The surface this binder covers is made mostly of loops, with a few strand residues alongside. It offers hydrophobic leucine and valine side chains, charges of both signs, and backbone groups available for hydrogen bonding. It belongs to an Immunity MXAN-0049 protein domain-containing protein from Cystobacterineae, and the sequence here may be just one domain of that protein.

Target sequence: MRFFLLDVLGNVNDRSRCVIHDFVKGIEMSAWKVGAGKRVGAEYPQDAKIYMSKESPGIKLADQLSTVRNMLIVSSKFRALIEKHATNDIEYLPFTLYDHRKRVYSQDYSIINPIGTFDCLDFKASSIVWEDEAKQSGRIVSLQKRVLDRKKLENAPQLFRIDQAPDSYVVRLELAKEISALKLSNVFWSELDINDKARLP

The starting design is a minibinder of 87 residues: GIRLFIKITKNGVGLKAGNKVINVPVKHDEVNQYILLLTEDEEVDEDDDEEEIIKVFIKLIKKKLKDKKVDKKIKKVLKKVLKKLEK

Backbone model:
Amino acid sequence: MRFFLLDVLGNVNDRSRCVIHDFVKGIEMSAWKVGAGKRVGAEYPQDAKIYMSKESPGIKLADQLSTVRNMLIVSSKFRALIEKHATNDIEYLPFTLYDHRKRVYSQDYSIINPIGTFDCLDFKASSIVWEDEAKQSGRIVSLQKRVLDRKKLENAPQLFRIDQAPDSYVVRLELAKEISALKLSNVFWSELDINDKARLP
Amino acid sequence: GIRLFIKITKNGVGLKAGNKVINVPVKHDEVNQYILLLTEDEEVDEDDDEEEIIKVFIKLIKKKLKDKKVDKKIKKVLKKVLKKLEK
Repeated sequence: MRFFLLDVLGNVNDRSRCVIHDFVKGIEMSAWKVGAGKRVGAEYPQDAKIYMSKESPGIKLADQLSTVRNMLIVSSKFRALIEKHATNDIEYLPFTLYDHRKRVYSQDYSIINPIGTFDCLDFKASSIVWEDEAKQSGRIVSLQKRVLDRKKLENAPQLFRIDQAPDSYVVRLELAKEISALKLSNVFWSELDINDKARLP
Repeated sequence: GIRLFIKITKNGVGLKAGNKVINVPVKHDEVNQYILLLTEDEEVDEDDDEEEIIKVFIKLIKKKLKDKKVDKKIKKVLKKVLKKLEK
């Protein structure tokens, strides 16, 4: 079993790419829900609009859009792959992308919001800064290294957020292989470490 | 050059220079998550000494604190990050 942490910022050297800075117009105060795995639900407008920001003038599109909002934004082709493989609760939030001239630029994109989290961290193997360092308890102030617990991963979904790190987007190997086979553009990831005790007899 | 940015989450703050990440333990309740792009083209190399990379981040954070376009809540987090980095 192998798992990969998606990078929402994308290709850091290609300045021609569209980088999304803003959430859906009219519900900017609800953007936190997408980063926390909370359902946006009925607040989401039927004609959702996102405007390109002058802070990033590039307009080149890809199957995953780069964003500073830590959102997973994907083309319909990528979304279809997620829908085919993922069996967990995922909220799909389609929107119309408007360019710098306030004209419709694309209707091919959705924000992907996996609902909830999956408890898979190995707290002993992970490098964690706790609110109460003496008791190693309370809120996690900093999660400096993420190590997954092999015993918790048996039933992991194909796309999920790590519990205690809900800003994460993790793909399981089967889905990652499909992403690679379709050569989806601007998708980058790093393989997550697993505490693998199978090396010991 | 390389892109420098700050990833702000409830679990901490990361300073990212290319593929290198420097975690800063900062307690805050201001921002659930946000990626703040500091610069798209910086002369620093991700293989440079960590102290040198941190000096560049300090300079750029101070610049962002003067930027009127940056949200007030994000500036509060940046001030806490700066305090940690300058220790």

All the structures and outcomes that follow are computed, so each verdict reflects how a predicted interface is rated and none comes from an experiment.

In the starting model, the binder's Arg3 and Phe5 lie against the target's Val12 and Leu9, respectively. The binder's fourth strand runs beside target residues Val68 to Asn70, and its loop at Asn11 and Gly12 bonds to the target backbone from Val141 to Leu143. Salt bridges include those from the binder's Lys27, Asp29 and Asp41 to the target's Glu131, Arg139 and Arg15, in that order. Every mutation is made in the binder, and each design is compared with the running best, which at first is the start.

Would Asp29 to Gly tighten or loosen the grip on the target? Loosen it, the prediction says. Asp29 sits in a binder loop and pairs with the target's Arg139, and with glycine there the binder cannot be placed reliably. Glycine removes the negative charge and frees the backbone, so the cost may come from the missing salt bridge, a floppier loop, or both.

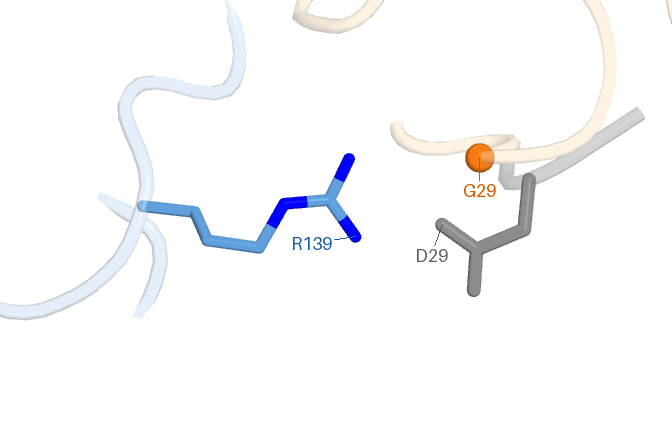
Asp29 to Gly, laid onto the earlier design's pose beside the target's Arg139, with the old side chain in gray, the new residue in orange and the target's residues in blue. Here and below, any dashes link polar atoms that lie close in one sampled model; the text counts only contacts that most of the models share.

Should we prioritize Tyr34 to His when choosing which binders to make? No, predicted binding falls. Tyr34, on the binder's fourth strand, rests against the target's Arg69, whereas the histidine design yields no trustworthy arrangement of the complex. A smaller, more polar ring plausibly covers this part of the target less well.

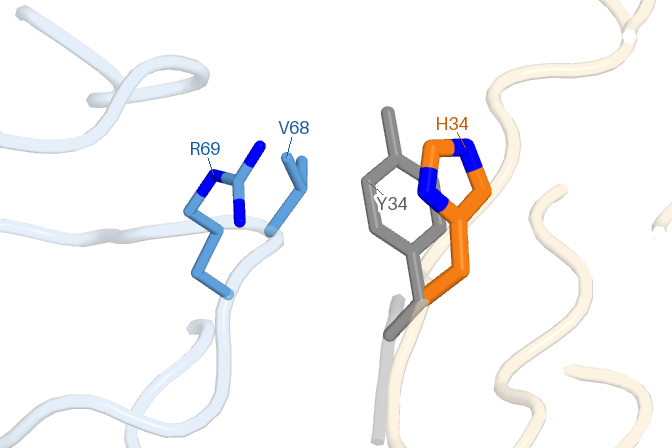
Tyr34 to His, with the target's Val68 and Arg69.

Is complex formation favoured or disfavoured by Lys27 to Glu together with Asp41 to Tyr? Disfavoured, according to the model. Both original loop residues make salt bridges, to the target's Glu131 and Arg15 respectively, and after the change the binder's position is uncertain. One mutation would put an acid beside an acid and the other removes an arginine's charged partner, so either could be responsible.

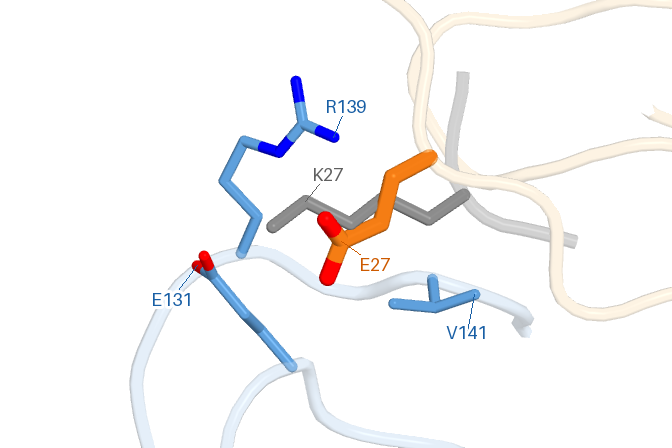
Lys27 to Glu, with the target's Glu131, Arg139 and Val141.

How would Phe5 to Ile change the binder's engagement with the target? It greatly strengthens predicted engagement, and this design becomes the running best. On the binder's first strand, phenylalanine lies against the target's Leu9, while isoleucine meets the target's Val12. The binder's Leu37 now takes up the contact with Leu9, and its Pro25 and Lys27 reach the target's Val141 and Arg139. Some contacts go, including the salt bridge from binder Lys16 to target Asp7. A compact hydrophobic side chain seems to let the surrounding interface settle better than a bulky ring does.

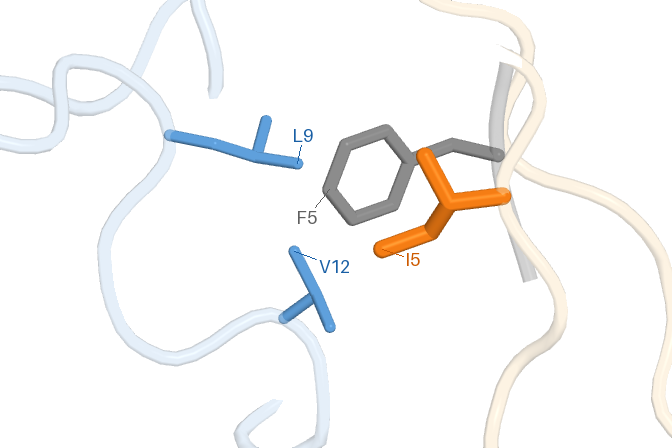
Phe5 to Ile, with the target's Leu9 and Val12.

Is Ile5 to Thr, combined with Leu37 to Ile, harmful or helpful? Very harmful, by the prediction. Threonine gives up the packing against the target's Val12 and only grazes its Leu9. In a binder loop, Ile37 still meets Leu9 but trades the target's Val68 for Val12, and the contacts that binder Pro25 and Lys27 had gained disappear. A polar hydroxyl probably suits this hydrophobic patch poorly, though the altered branching at position 37 may share the blame.

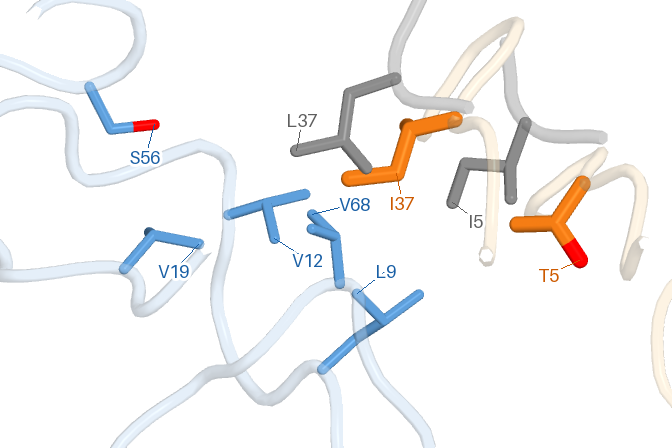
Ile5 to Thr and Leu37 to Ile, with the target's Leu9, Val12, Val19, Ser56 and Val68.

Relative to the running best, is the Val26 to Asp design a tighter or a looser binder? Much looser, as computed. Val26, in a binder loop, makes a backbone hydrogen bond with the target's Val141, and the aspartate design finds no dependable docking. Why should a side chain matter to a backbone bond? Perhaps valine helps hold the chain extended, or a charge is costly so near a hydrophobic target residue.

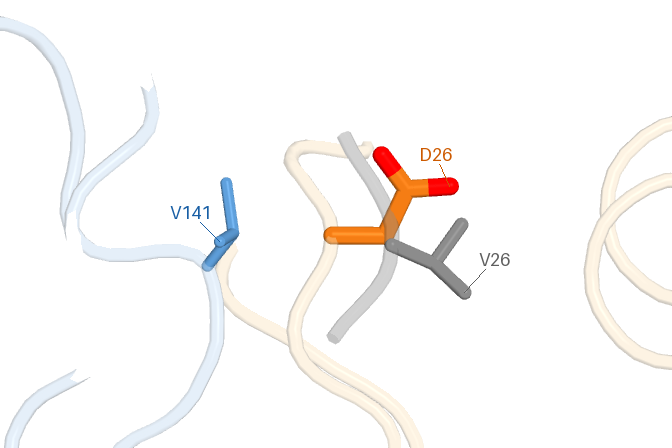
Val26 to Asp, laid onto the earlier design's pose, with the target's Val141.

Would Leu38 to Asp tighten or loosen the grip? Tighten it, in the model, so Asp38 joins Ile5 in the running best. Leucine in this binder loop has no lasting contact with the target, while aspartate forms a salt bridge with the target's Arg15. The binder also shifts, bringing its Ile5 against target Leu9 and its Asn11 against target Leu143, while its Asn32 leaves target Trp32. The gain likely comes from giving an idle position a complementary charge, with possible help from the shift.

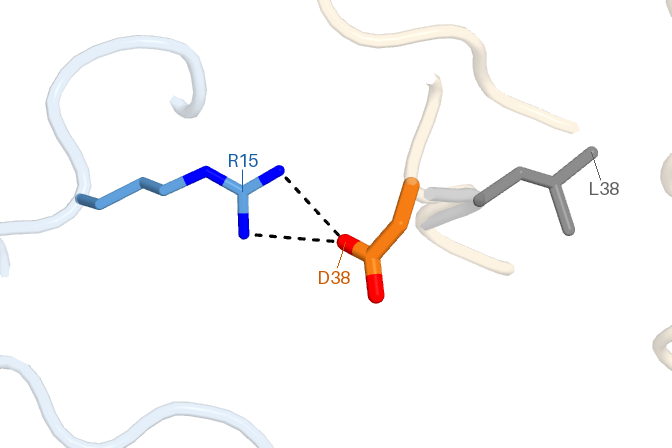
Leu38 to Asp, with the target's Arg15.

Does Leu36 to Tyr deserve priority among the binders to make? No, expected binding falls sharply. Leu36, on the binder's fourth strand, touches the target's Val12 and Val68. Tyrosine keeps Val68 but reaches the target's Val19 in place of Val12, and farther off the binder's Pro25 loses the target's Val141. The long ring with its polar tip may be too much for a space that leucine fills comfortably.

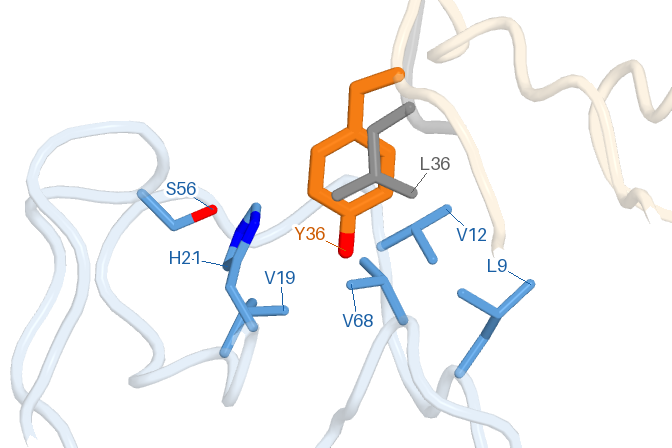
Leu36 to Tyr, with the target's Leu9, Val12, Val19, His21, Ser56 and Val68.

Does Pro25 to Gln favour or disfavour formation of the complex? It is predicted to disfavour it. Proline in this binder loop lies against the target's Val129 and Val141. Glutamine retains only Val129, and the binder's Lys27 stops packing against the target's Glu131. Proline's nonpolar ring presumably suits the valines, and its rigidity may steady the neighbouring residues.

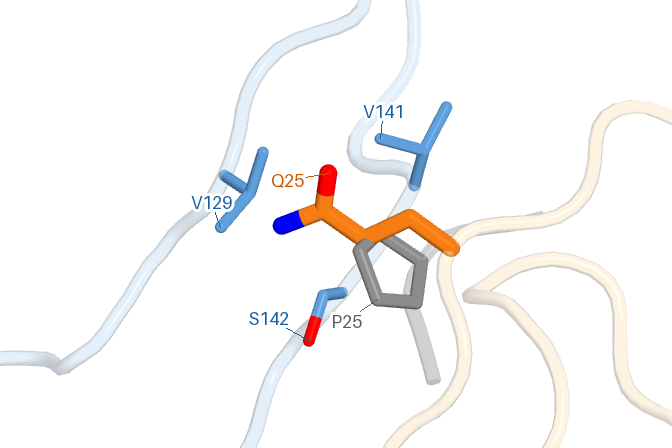
Pro25 to Gln, with the target's Val129, Val141 and Ser142.

What would Gly12 to Ile, together with Gln33 to Leu, do to engagement? The pair greatly weakens modelled engagement. The binder's loop glycine only brushes the target's Ile140 and Val141, whereas isoleucine presses on its Val141 and Ser142. On the fourth strand, binder position 33 moves from the target's Val68 to Arg69. The binder shifts, and its Asn11 loses a backbone bond to target Ser142 along with packing against Ile140 and Leu143. A side chain at position 12 may crowd a close backbone approach, but neither mutation is tested alone.

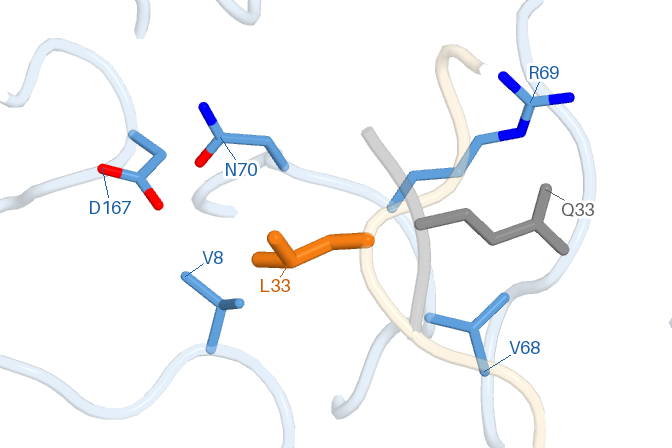
Gln33 to Leu, with the target's Val8, Val68, Arg69, Asn70 and Asp167.

Is Arg3 to Leu harmful or helpful? Harmful, apparently, to predicted binding. Arg3, in a binder loop, lies against the target's Val12 and Arg15 and donates a hydrogen bond to the backbone of Val12. Leucine keeps the packing and a backbone bond to the target's Asn13, and it removes the closeness of like charges. It cannot make the side-chain hydrogen bond, however, which may be worth more than that relief.

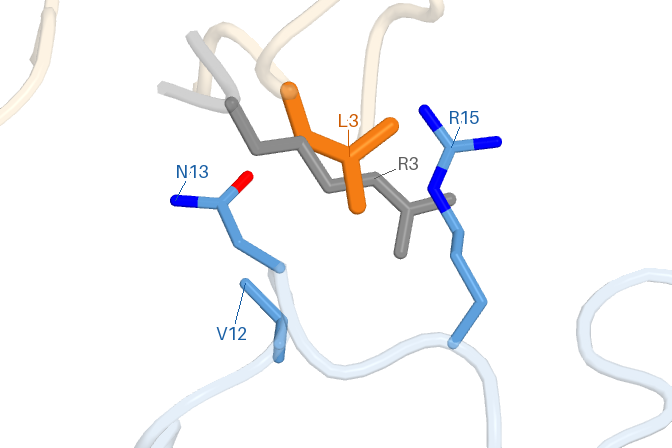
Arg3 to Leu, with the target's Val12, Asn13 and Arg15.

Is the design with Thr9 to Arg and Lys27 to Leu tighter or looser than the running best? Neither, as predicted affinity is about the same, and the mutations are not kept. On the binder's first strand, threonine skims the target's Asp167, while arginine ends up near the target's similarly charged Arg146. Binder Leu27 forfeits the salt bridge to the target's Glu131 but rests against that residue, Arg139 and Val141. Packing may substitute for charge pairing here, or the two mutations may offset each other.

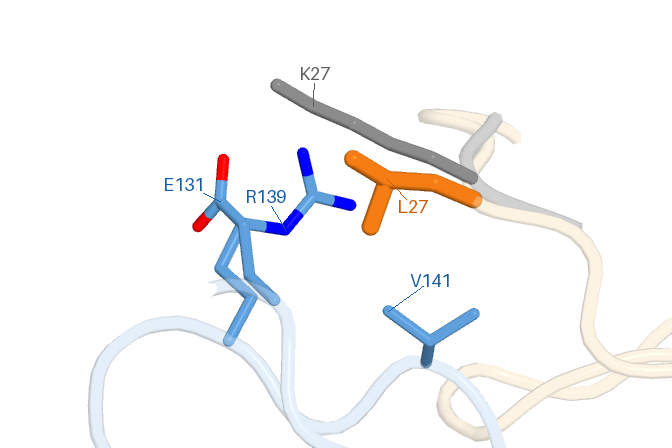
Lys27 to Leu, with the target's Glu131, Arg139 and Val141.

Would Lys27 to Arg tighten or loosen the hold on the target? Likely neither, the model suggests, and lysine stays. Arginine preserves the salt bridge and packing with the target's Glu131. It adds contact with the target's Arg139, but that brings positive charges together, so benefit and cost may roughly cancel.

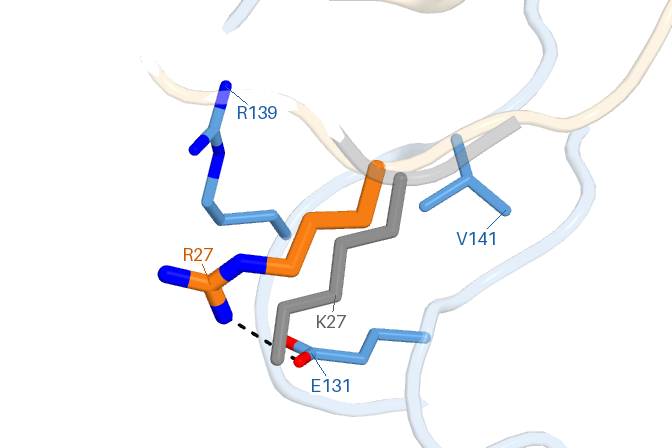
Lys27 to Arg, with the target's Glu131, Arg139 and Val141.

Should we prioritize Arg3 to Asp paired with Leu36 to Ile? No, computed binding drops a long way. Binder Asp3 still touches the target's Val12 and bonds to its Asn13, but loses the bond to the Val12 backbone and the packing against target Arg15. No salt bridge to Arg15 appears, despite the opposite charge. Binder Ile36 keeps the target's Val12 and Val68. The missing hydrogen bond echoes the leucine result at position 3, though isoleucine's different shape could also contribute.

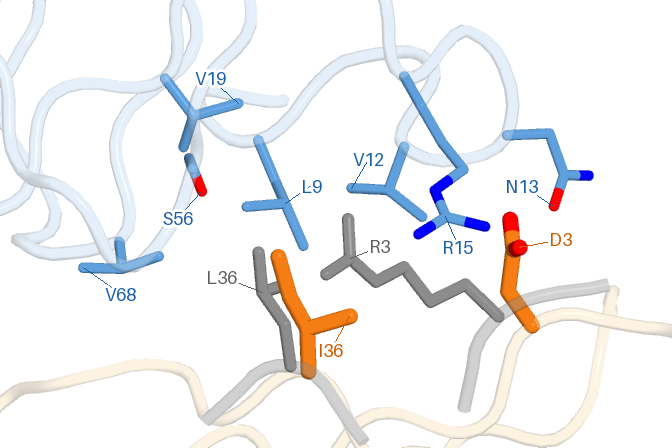
Arg3 to Asp and Leu36 to Ile, with target residues including Val12, Asn13, Arg15 and Val68.

Is complex formation favoured or disfavoured by Ile5 to Val with His28 to Asn? Favoured, in the prediction, and both mutations enter the running best. Valine maintains contact with the target's Leu9. In the binder loop, histidine makes a backbone hydrogen bond to the target's Arg139, which asparagine hardly reaches. Elsewhere, binder Lys7 gains a salt bridge to target Asp7, and binder Asn11 and Gly12 gain backbone bonds to target Leu143 and Val141. The bonds from binder Asn11 to target Ser142 and from binder Arg3 to target Val12 are lost, so the latter is evidently dispensable in this setting. A small resettling of the interface may explain the gain, which cannot be assigned to either mutation alone.

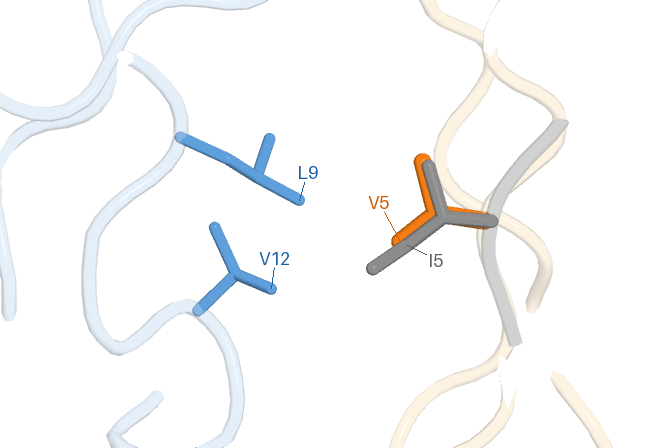
Ile5 to Val, with the target's Leu9 and Val12.

This design is the best overall. It differs from the start by Phe5 to Val, His28 to Asn and Leu38 to Asp, ranks far above it, and has a confidently predicted interface.

Final sequence: GIRLVIKITKNGVGLKAGNKVINVPVKNDEVNQYILLDTEDEEVDEDDDEEEIIKVFIKLIKKKLKDKKVDKKIKKVLKKVLKKLEK

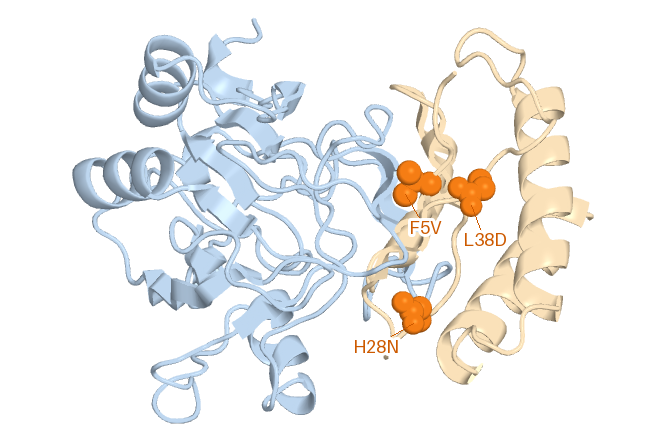
The whole final complex, with the target in pale blue, the binder in pale orange and the side chains that differ from the start as orange spheres.

So what does this target want from a binder? At the hydrophobic patch formed by its Leu9, Val12 and Val68, the predictions favour a compact aliphatic residue, valine or isoleucine, at binder position 5, with leucine at 36 and tyrosine at 34. Along the target strand from Val141 to Leu143, they favour backbone pairing through the binder's Asn11 and Gly12, with its Pro25 and Val26 nearby. They also favour aspartates at binder positions 29 and 38, facing the target's Arg139 and Arg15, and arginine at position 3. Binder position 27 is more forgiving, accepting lysine, arginine or, in the one pairing tried, leucine.

The predictions argue against an aromatic ring at binder position 5 or 36, leucine at 3, glutamine at 25, aspartate at 26, glycine at 29 and histidine at 34. Threonine at 5, a bulky residue at 12 and an acid at 3 or 27 also look unpromising, though each is seen only alongside a second mutation.